# Nanobody design against a DUF4375 domain-containing protein

The target is a DUF4375 domain-containing protein from a Paenibacillus species.

Target sequence: MELTLNKRKHLLLDYINMNLPSEARAIFEQHVQNDQAAIQVYWQWKGLTLEAYMLMINGIHPVSDAGYSLGKRWDSFVRYATKEKQEMREAYRISYEEKEHWPEEDRFLTEYCEHFIEEAHRHFLESEAEGA

Starting nanobody, numbered sequentially rather than by an antibody scheme: DVQLVESGGGLVQPGGSLRLSCAASGDYYDLIRSGWYRQAPGKQRELVATIDDDGSTNYADSVKGRFTISRDNAKNTVYLQMNSLRPEDTAVYYCNAILRKIPGFFRLYWGQGTLVTVSS

Predicted starting complex, target first:
């Protein structure tokens, strides 16, 4: 189990690194502390995006309790992934602009779910602003 | 990064007017929603007015007909026009904004607040 997970970890790191434009990769290397942190960012993104996909196919509206929960976790995820630094946000923007070169599954999930995720995130933030 | 800076607060007599400004500076794609909130001493912060990216507005009942929220997208500024001010409008006024920072990510920002005192 441990050896299999370590082998799959290596493949995932290669996948992540190969799909980054060199300018974005240089920035990520400065700010991402280790391989585990990079893998955690990818899996959190994948889990949240698959959750969005499942909500969409089940007809759940992003302005809902489930959308609020997704939006809250999405907010925490992006703050974690960007380190709340402008140059990290720029690196993610550069990567996003090259998404047609991503593996097909990840590009599809991003394109298919992004409006739902944005609406869910907006719902959380609007609720946060009013309840604060 | 992004900063929200409120201005326009001060001392005004009852029945007077003030215009608050909330200027956003920094890098972002667009403003999704902005609002004004206020907190009087010893009270909870309360909503005053909001304005969305489609121009829709919402007001607290206590300010309807007296306050108007608006925005100037060219100047990245949101305004609160406050007319017919009353002593109970005395508070620290805070603006906030939900801004799109990158595709897929909005962020909520708050200003530091500006004091409005309505007193003889």

All structures and binding changes here are computed predictions, not experimental observations.

## 1. Arg107Glu

Against the target, the Arg107Glu form is predicted to perform better than the starting design. In the binder's CDR3, Arg107 pairs with target Glu84 but sits near the positive Arg79 and Arg89. Glutamate forms a salt bridge with Arg89 instead. Relief of the repulsion probably outweighs the contact that binder Leu108 loses with target Glu128. The mutation is carried forward.

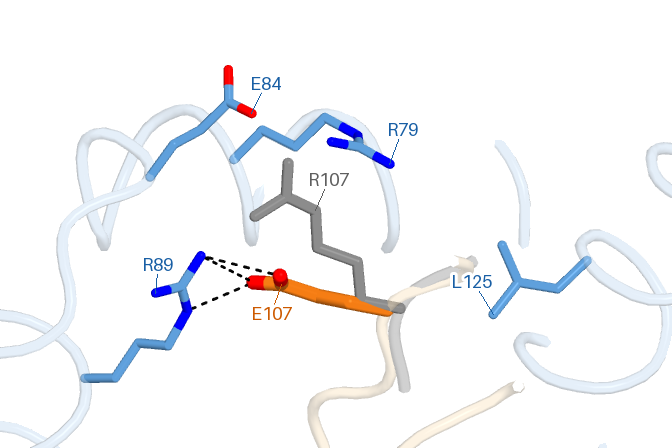
Arg107Glu with target Arg79, Glu84 and Arg89, showing the old side chain in gray, the new one in orange and target residues in blue. These views use one predicted model apiece and draw its polar contacts as dashes; a bond that most other predictions lack is treated as absent in the text.

## 2. Glu107Tyr

For the Glu107Tyr variant, the predicted verdict is a weaker binder than the best design so far. Tyrosine rests against target Val78 and Arg89 but gives up the salt bridge. A bulky ring may suit this charged patch poorly, and Glu107 stays.

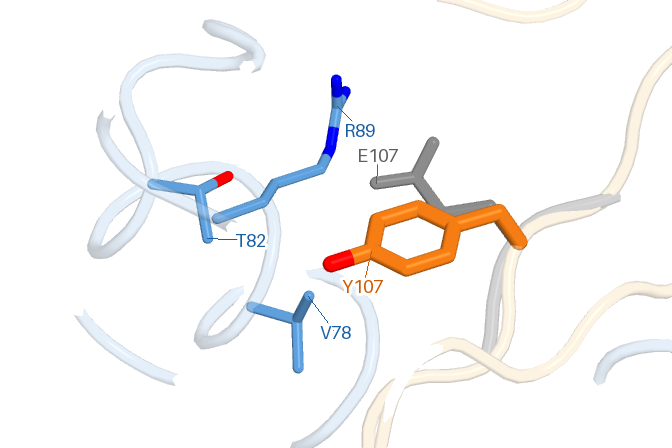
Glu107Tyr with target Val78, Thr82 and Arg89.

## 3. Arg100Ser and Gly104Val

Predicted binding with Arg100Ser and Gly104Val in CDR3 holds about steady. Serine loses the salt bridge to target Glu118. Valine keeps the backbone hydrogen bond to target Trp74, drops the one to Glu118, and nestles among Trp74, Tyr96, Glu114, Ile117 and Glu118. The added packing may offset the lost polar bonds. Neither mutation is kept.

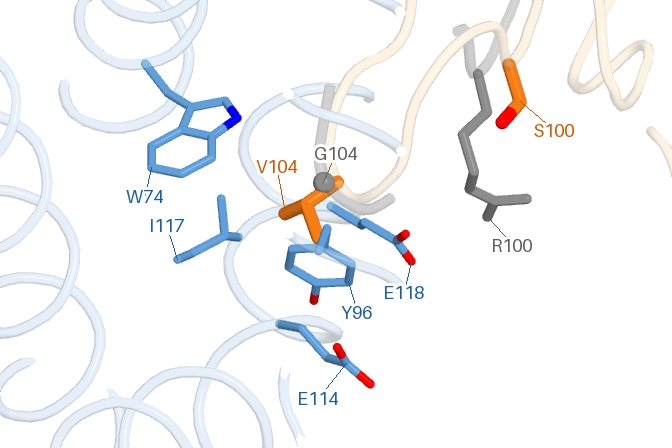
Arg100Ser and Gly104Val with target Trp74, Tyr96 and Glu118.

## 4. Glu107Gln

The Glu107Gln form is expected to perform on a par with the best design so far. Neutral glutamine makes no salt bridge and only grazes target Arg89 and Leu125. This suggests that the earlier gain owes more to removing arginine than to forming an ion pair. Glu107 is retained.

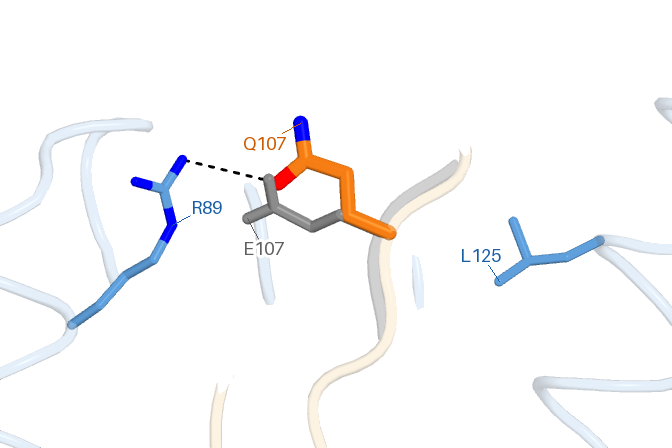
Glu107Gln with target Arg89 and Leu125.

## 5. Tyr28Asn and Ile102Glu

For the variant with Tyr28Asn and Ile102Glu, the computed verdict is a severely impaired binder. CDR1 position 28 has no lasting target contact with either side chain. In CDR3, Ile102 lies against target Arg89, Tyr92 and Arg93, whereas glutamate keeps only Arg93 and approaches the negative Glu90. Lost packing and repulsion are plausible causes, although Tyr28Asn may contribute. Both mutations are discarded.

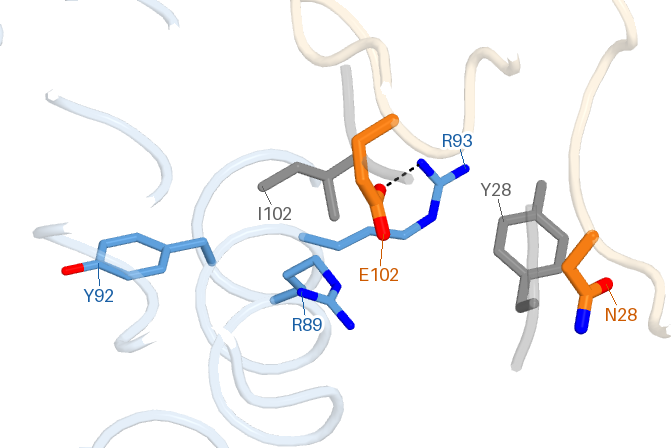
Tyr28Asn and Ile102Glu with target Arg89, Tyr92 and Arg93.

## 6. Gly104Leu and Phe106Arg

Modelled binding with Gly104Leu and Phe106Arg in CDR3 worsens sharply. Beforehand, the Gly104 backbone hydrogen-bonds to target Trp74 and Glu118, and Phe106 leans on Glu118, Arg122 and Leu125. The variant cannot be placed reliably on the target, so its contacts are unknown, and this pair alone cannot show which mutation is responsible. It is not adopted.

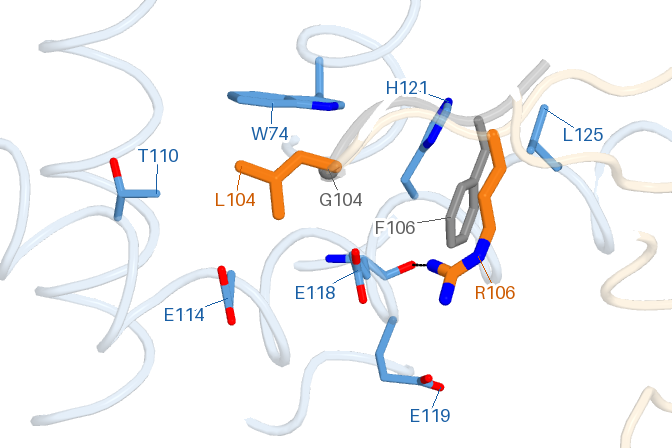
Gly104Leu and Phe106Arg with target Trp74, Glu118, His121 and Leu125.

## 7. Phe106Trp

The Phe106Trp form is predicted to perform far worse than the best design so far. Tryptophan retains phenylalanine's partners, adds target His121, and makes hydrogen bonds with His121 and the Glu118 backbone. Elsewhere, binder Lys101 loses its packing against target Arg89. These contacts do not explain so large a drop. Phe106 stays.

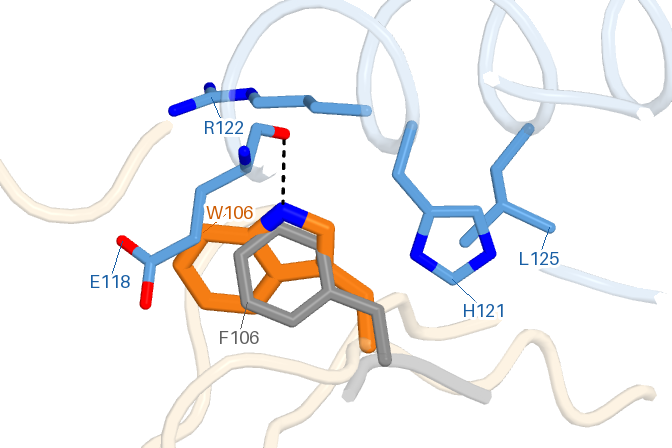
Phe106Trp with target Glu118, His121, Arg122 and Leu125.

## 8. Lys101Ser and Ile102Ser

For the variant with Lys101Ser and Ile102Ser, the predicted verdict is an impaired binder. In CDR3, Lys101 lies along target Arg89 despite their like charges, and Ile102 covers Arg89, Tyr92 and Arg93. Neither serine holds a contact, probably because both are too short, although binder Pro103 gains one with target Arg93. Both mutations are dropped.

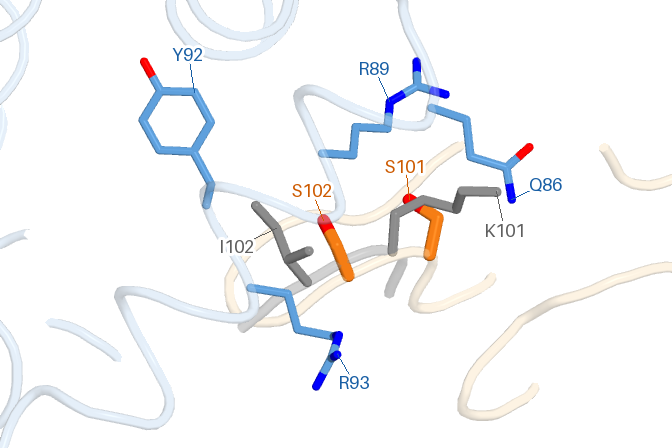
Lys101Ser and Ile102Ser with target Arg89, Tyr92 and Arg93.

## 9. Ile102Met

Computed binding with Ile102Met improves on the best design so far. Methionine keeps target Tyr92 and Arg93 and exchanges Arg89 for Tyr96. Its longer, flexible nonpolar chain may fit these aromatic rings better than branched isoleucine does. The mutation is carried forward alongside Glu107.

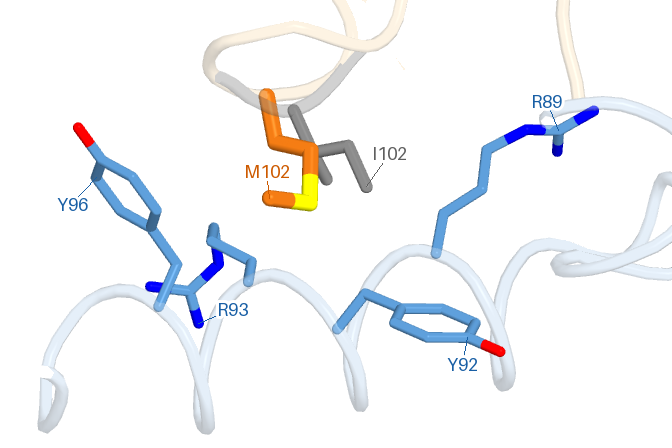
Ile102Met with target Arg89, Tyr92, Arg93 and Tyr96.

## 10. Tyr29Asp

The Tyr29Asp form is expected to perform about as well as the best design so far. The CDR1 tyrosine touches and hydrogen-bonds to target Gln86. Aspartate instead forms a salt bridge with target Arg93, which also gains a hydrogen bond with the binder's Lys101 backbone. The exchange appears even, and Tyr29 stays.

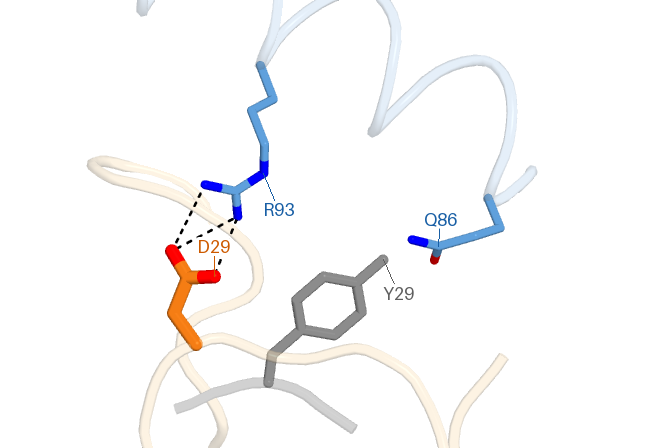
Tyr29Asp with target Gln86 and Arg93.

## 11. Asn96His

For the Asn96His variant, the modelled verdict is a weaker binder. At the base of CDR3, asparagine just brushes target Ala129, and histidine makes no persistent contact. So small a contact change does not explain the result, though the larger ring might disturb the loop's footing. Asn96 is retained.

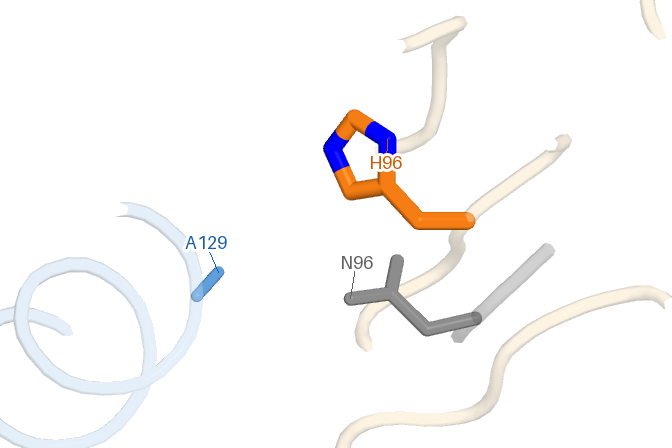
Asn96His with target Ala129.

## 12. Arg33Leu and Pro103Gly

Predicted binding with Arg33Leu and Pro103Gly worsens greatly. In CDR1, leucine removes a like-charge approach to target Arg122 and still touches Glu126, but forfeits salt bridges to Glu126 and Glu130. In CDR3, glycine loses proline's contact with target Tyr96 and only skims Arg89 and Arg93.

Binder Asp52, Met102 and Gly104 also lose interactions with target Arg122, Tyr92 and Trp74 respectively, while binder Phe105 gains one with Arg89. Lost ion pairs and a looser loop could both contribute. Neither mutation is kept.

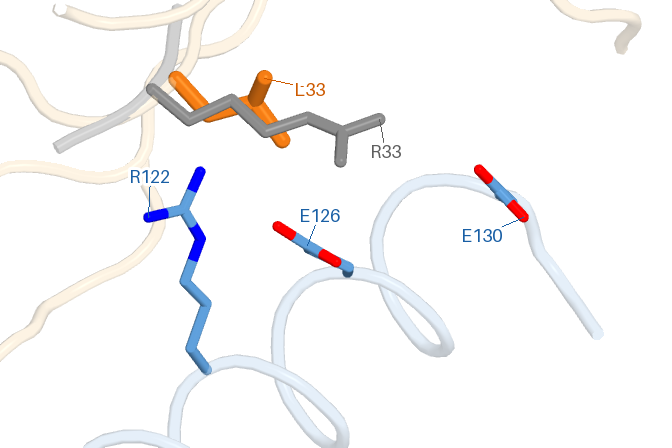
Arg33Leu with target Arg122, Glu126 and Glu130.

## 13. Phe106Arg

The Phe106Arg form is predicted to perform far worse than the best design so far. Phenylalanine sits against target Glu118, His121, Arg122 and Leu125, whereas the arginine variant yields no trustworthy bound structure. Replacing the ring with a positive charge near Arg122 is probably unfavorable, and could by itself account for the drop in variant 6. Phe106 stays.

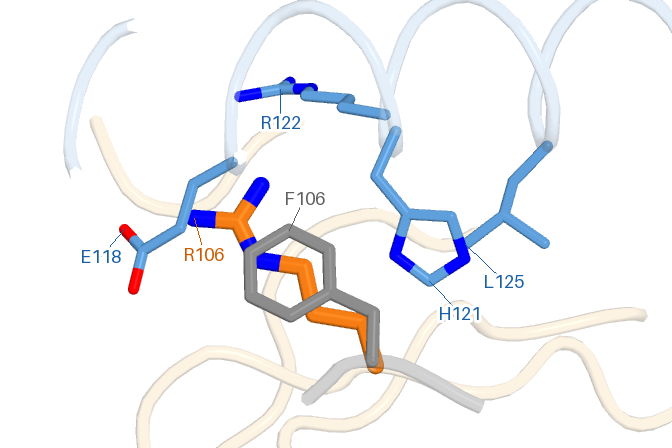
Phe106Arg with target Glu118, His121, Arg122 and Leu125.

## 14. Ile98Ala

For the Ile98Ala variant, the computed verdict is a much weaker binder. The CDR3 isoleucine presses against target Leu125 and Glu126, and alanine holds neither. Binder Asp1, Ile32 and Phe106 also lose interactions with target Arg89, Arg122 and His121 respectively, suggesting that isoleucine's bulk helps seat the wider interface. Ile98 is retained.

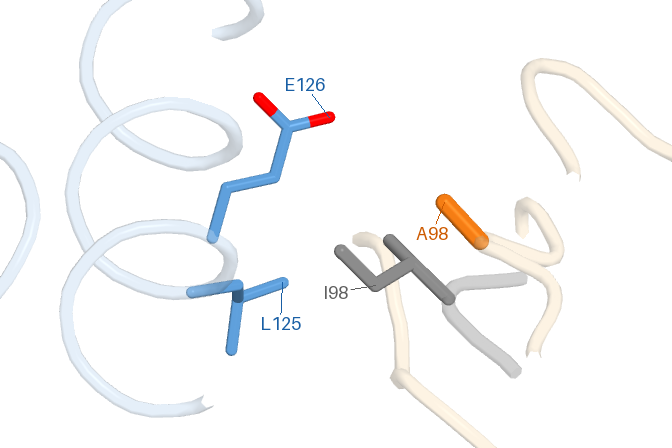
Ile98Ala with target Leu125 and Glu126.

## 15. Asp27Asn and Gly104Leu

Modelled binding with Asp27Asn and Gly104Leu improves on the best design so far. CDR1 position 27 sheds its charge and still touches target Gln86. Leu104 preserves the backbone hydrogen bonds to target Trp74 and Glu118 while adding side-chain contact with Trp74, Tyr96, Glu114 and Glu118.

Elsewhere, binder Lys101 and Phe106 lose packing with target Arg89 and Leu125 respectively, and binder Glu107 nears the negative target Glu84. Leucine filling space that glycine leaves empty is a plausible reason for the gain, but neither mutation is tested alone. Both are carried forward.

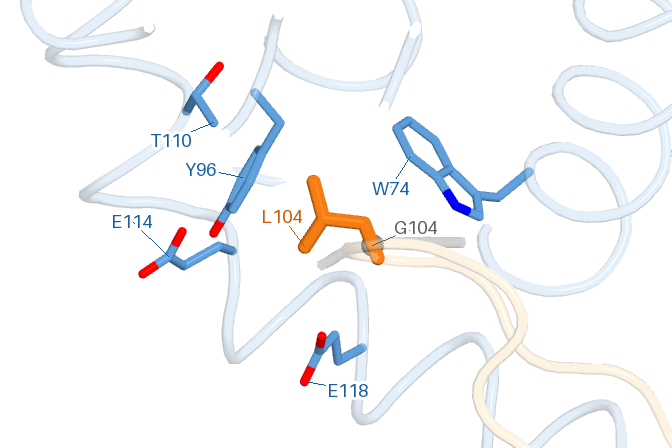
Gly104Leu with target Trp74, Tyr96, Glu114 and Glu118.

## Final design and what the target favors

The overall best design combines Asp27Asn, Ile102Met, Gly104Leu and Arg107Glu. It is predicted to bind far better than the start, with a confidently modelled interface.

Final sequence: DVQLVESGGGLVQPGGSLRLSCAASGNYYDLIRSGWYRQAPGKQRELVATIDDDGSTNYADSVKGRFTISRDNAKNTVYLQMNSLRPEDTAVYYCNAILRKMPLFFELYWGQGTLVTVSS

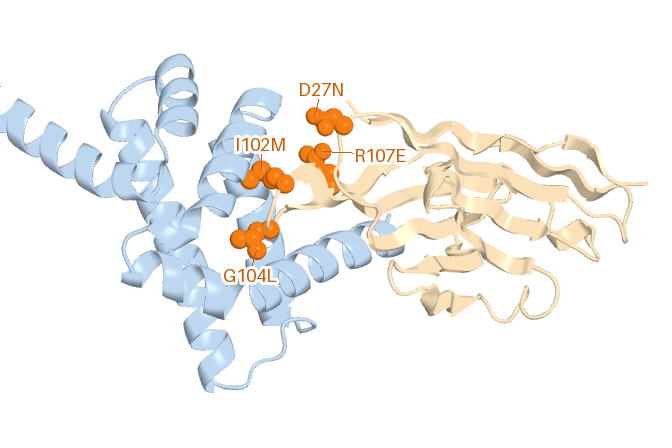
The final complex, with the target in pale blue, the binder in pale orange and side chains that differ from the start as orange spheres.

The predictions favor a CDR3 that lays nonpolar side chains along the target's helices: isoleucine at 98, methionine at 102 and phenylalanine at 106. Leucine at 104, with its backbone hydrogen bonds intact, is favored in combination with Asn27. Binder position 107, near target Arg79 and Arg89, does best with glutamate or glutamine. Binder Arg33 and Pro103 appear worth keeping, although they are only tested together.

The predictions disfavor arginine or tyrosine at 107, arginine or tryptophan at 106, alanine at 98 and histidine at 96. On the evidence of paired mutations, acidic or small polar side chains at 102 are also best avoided.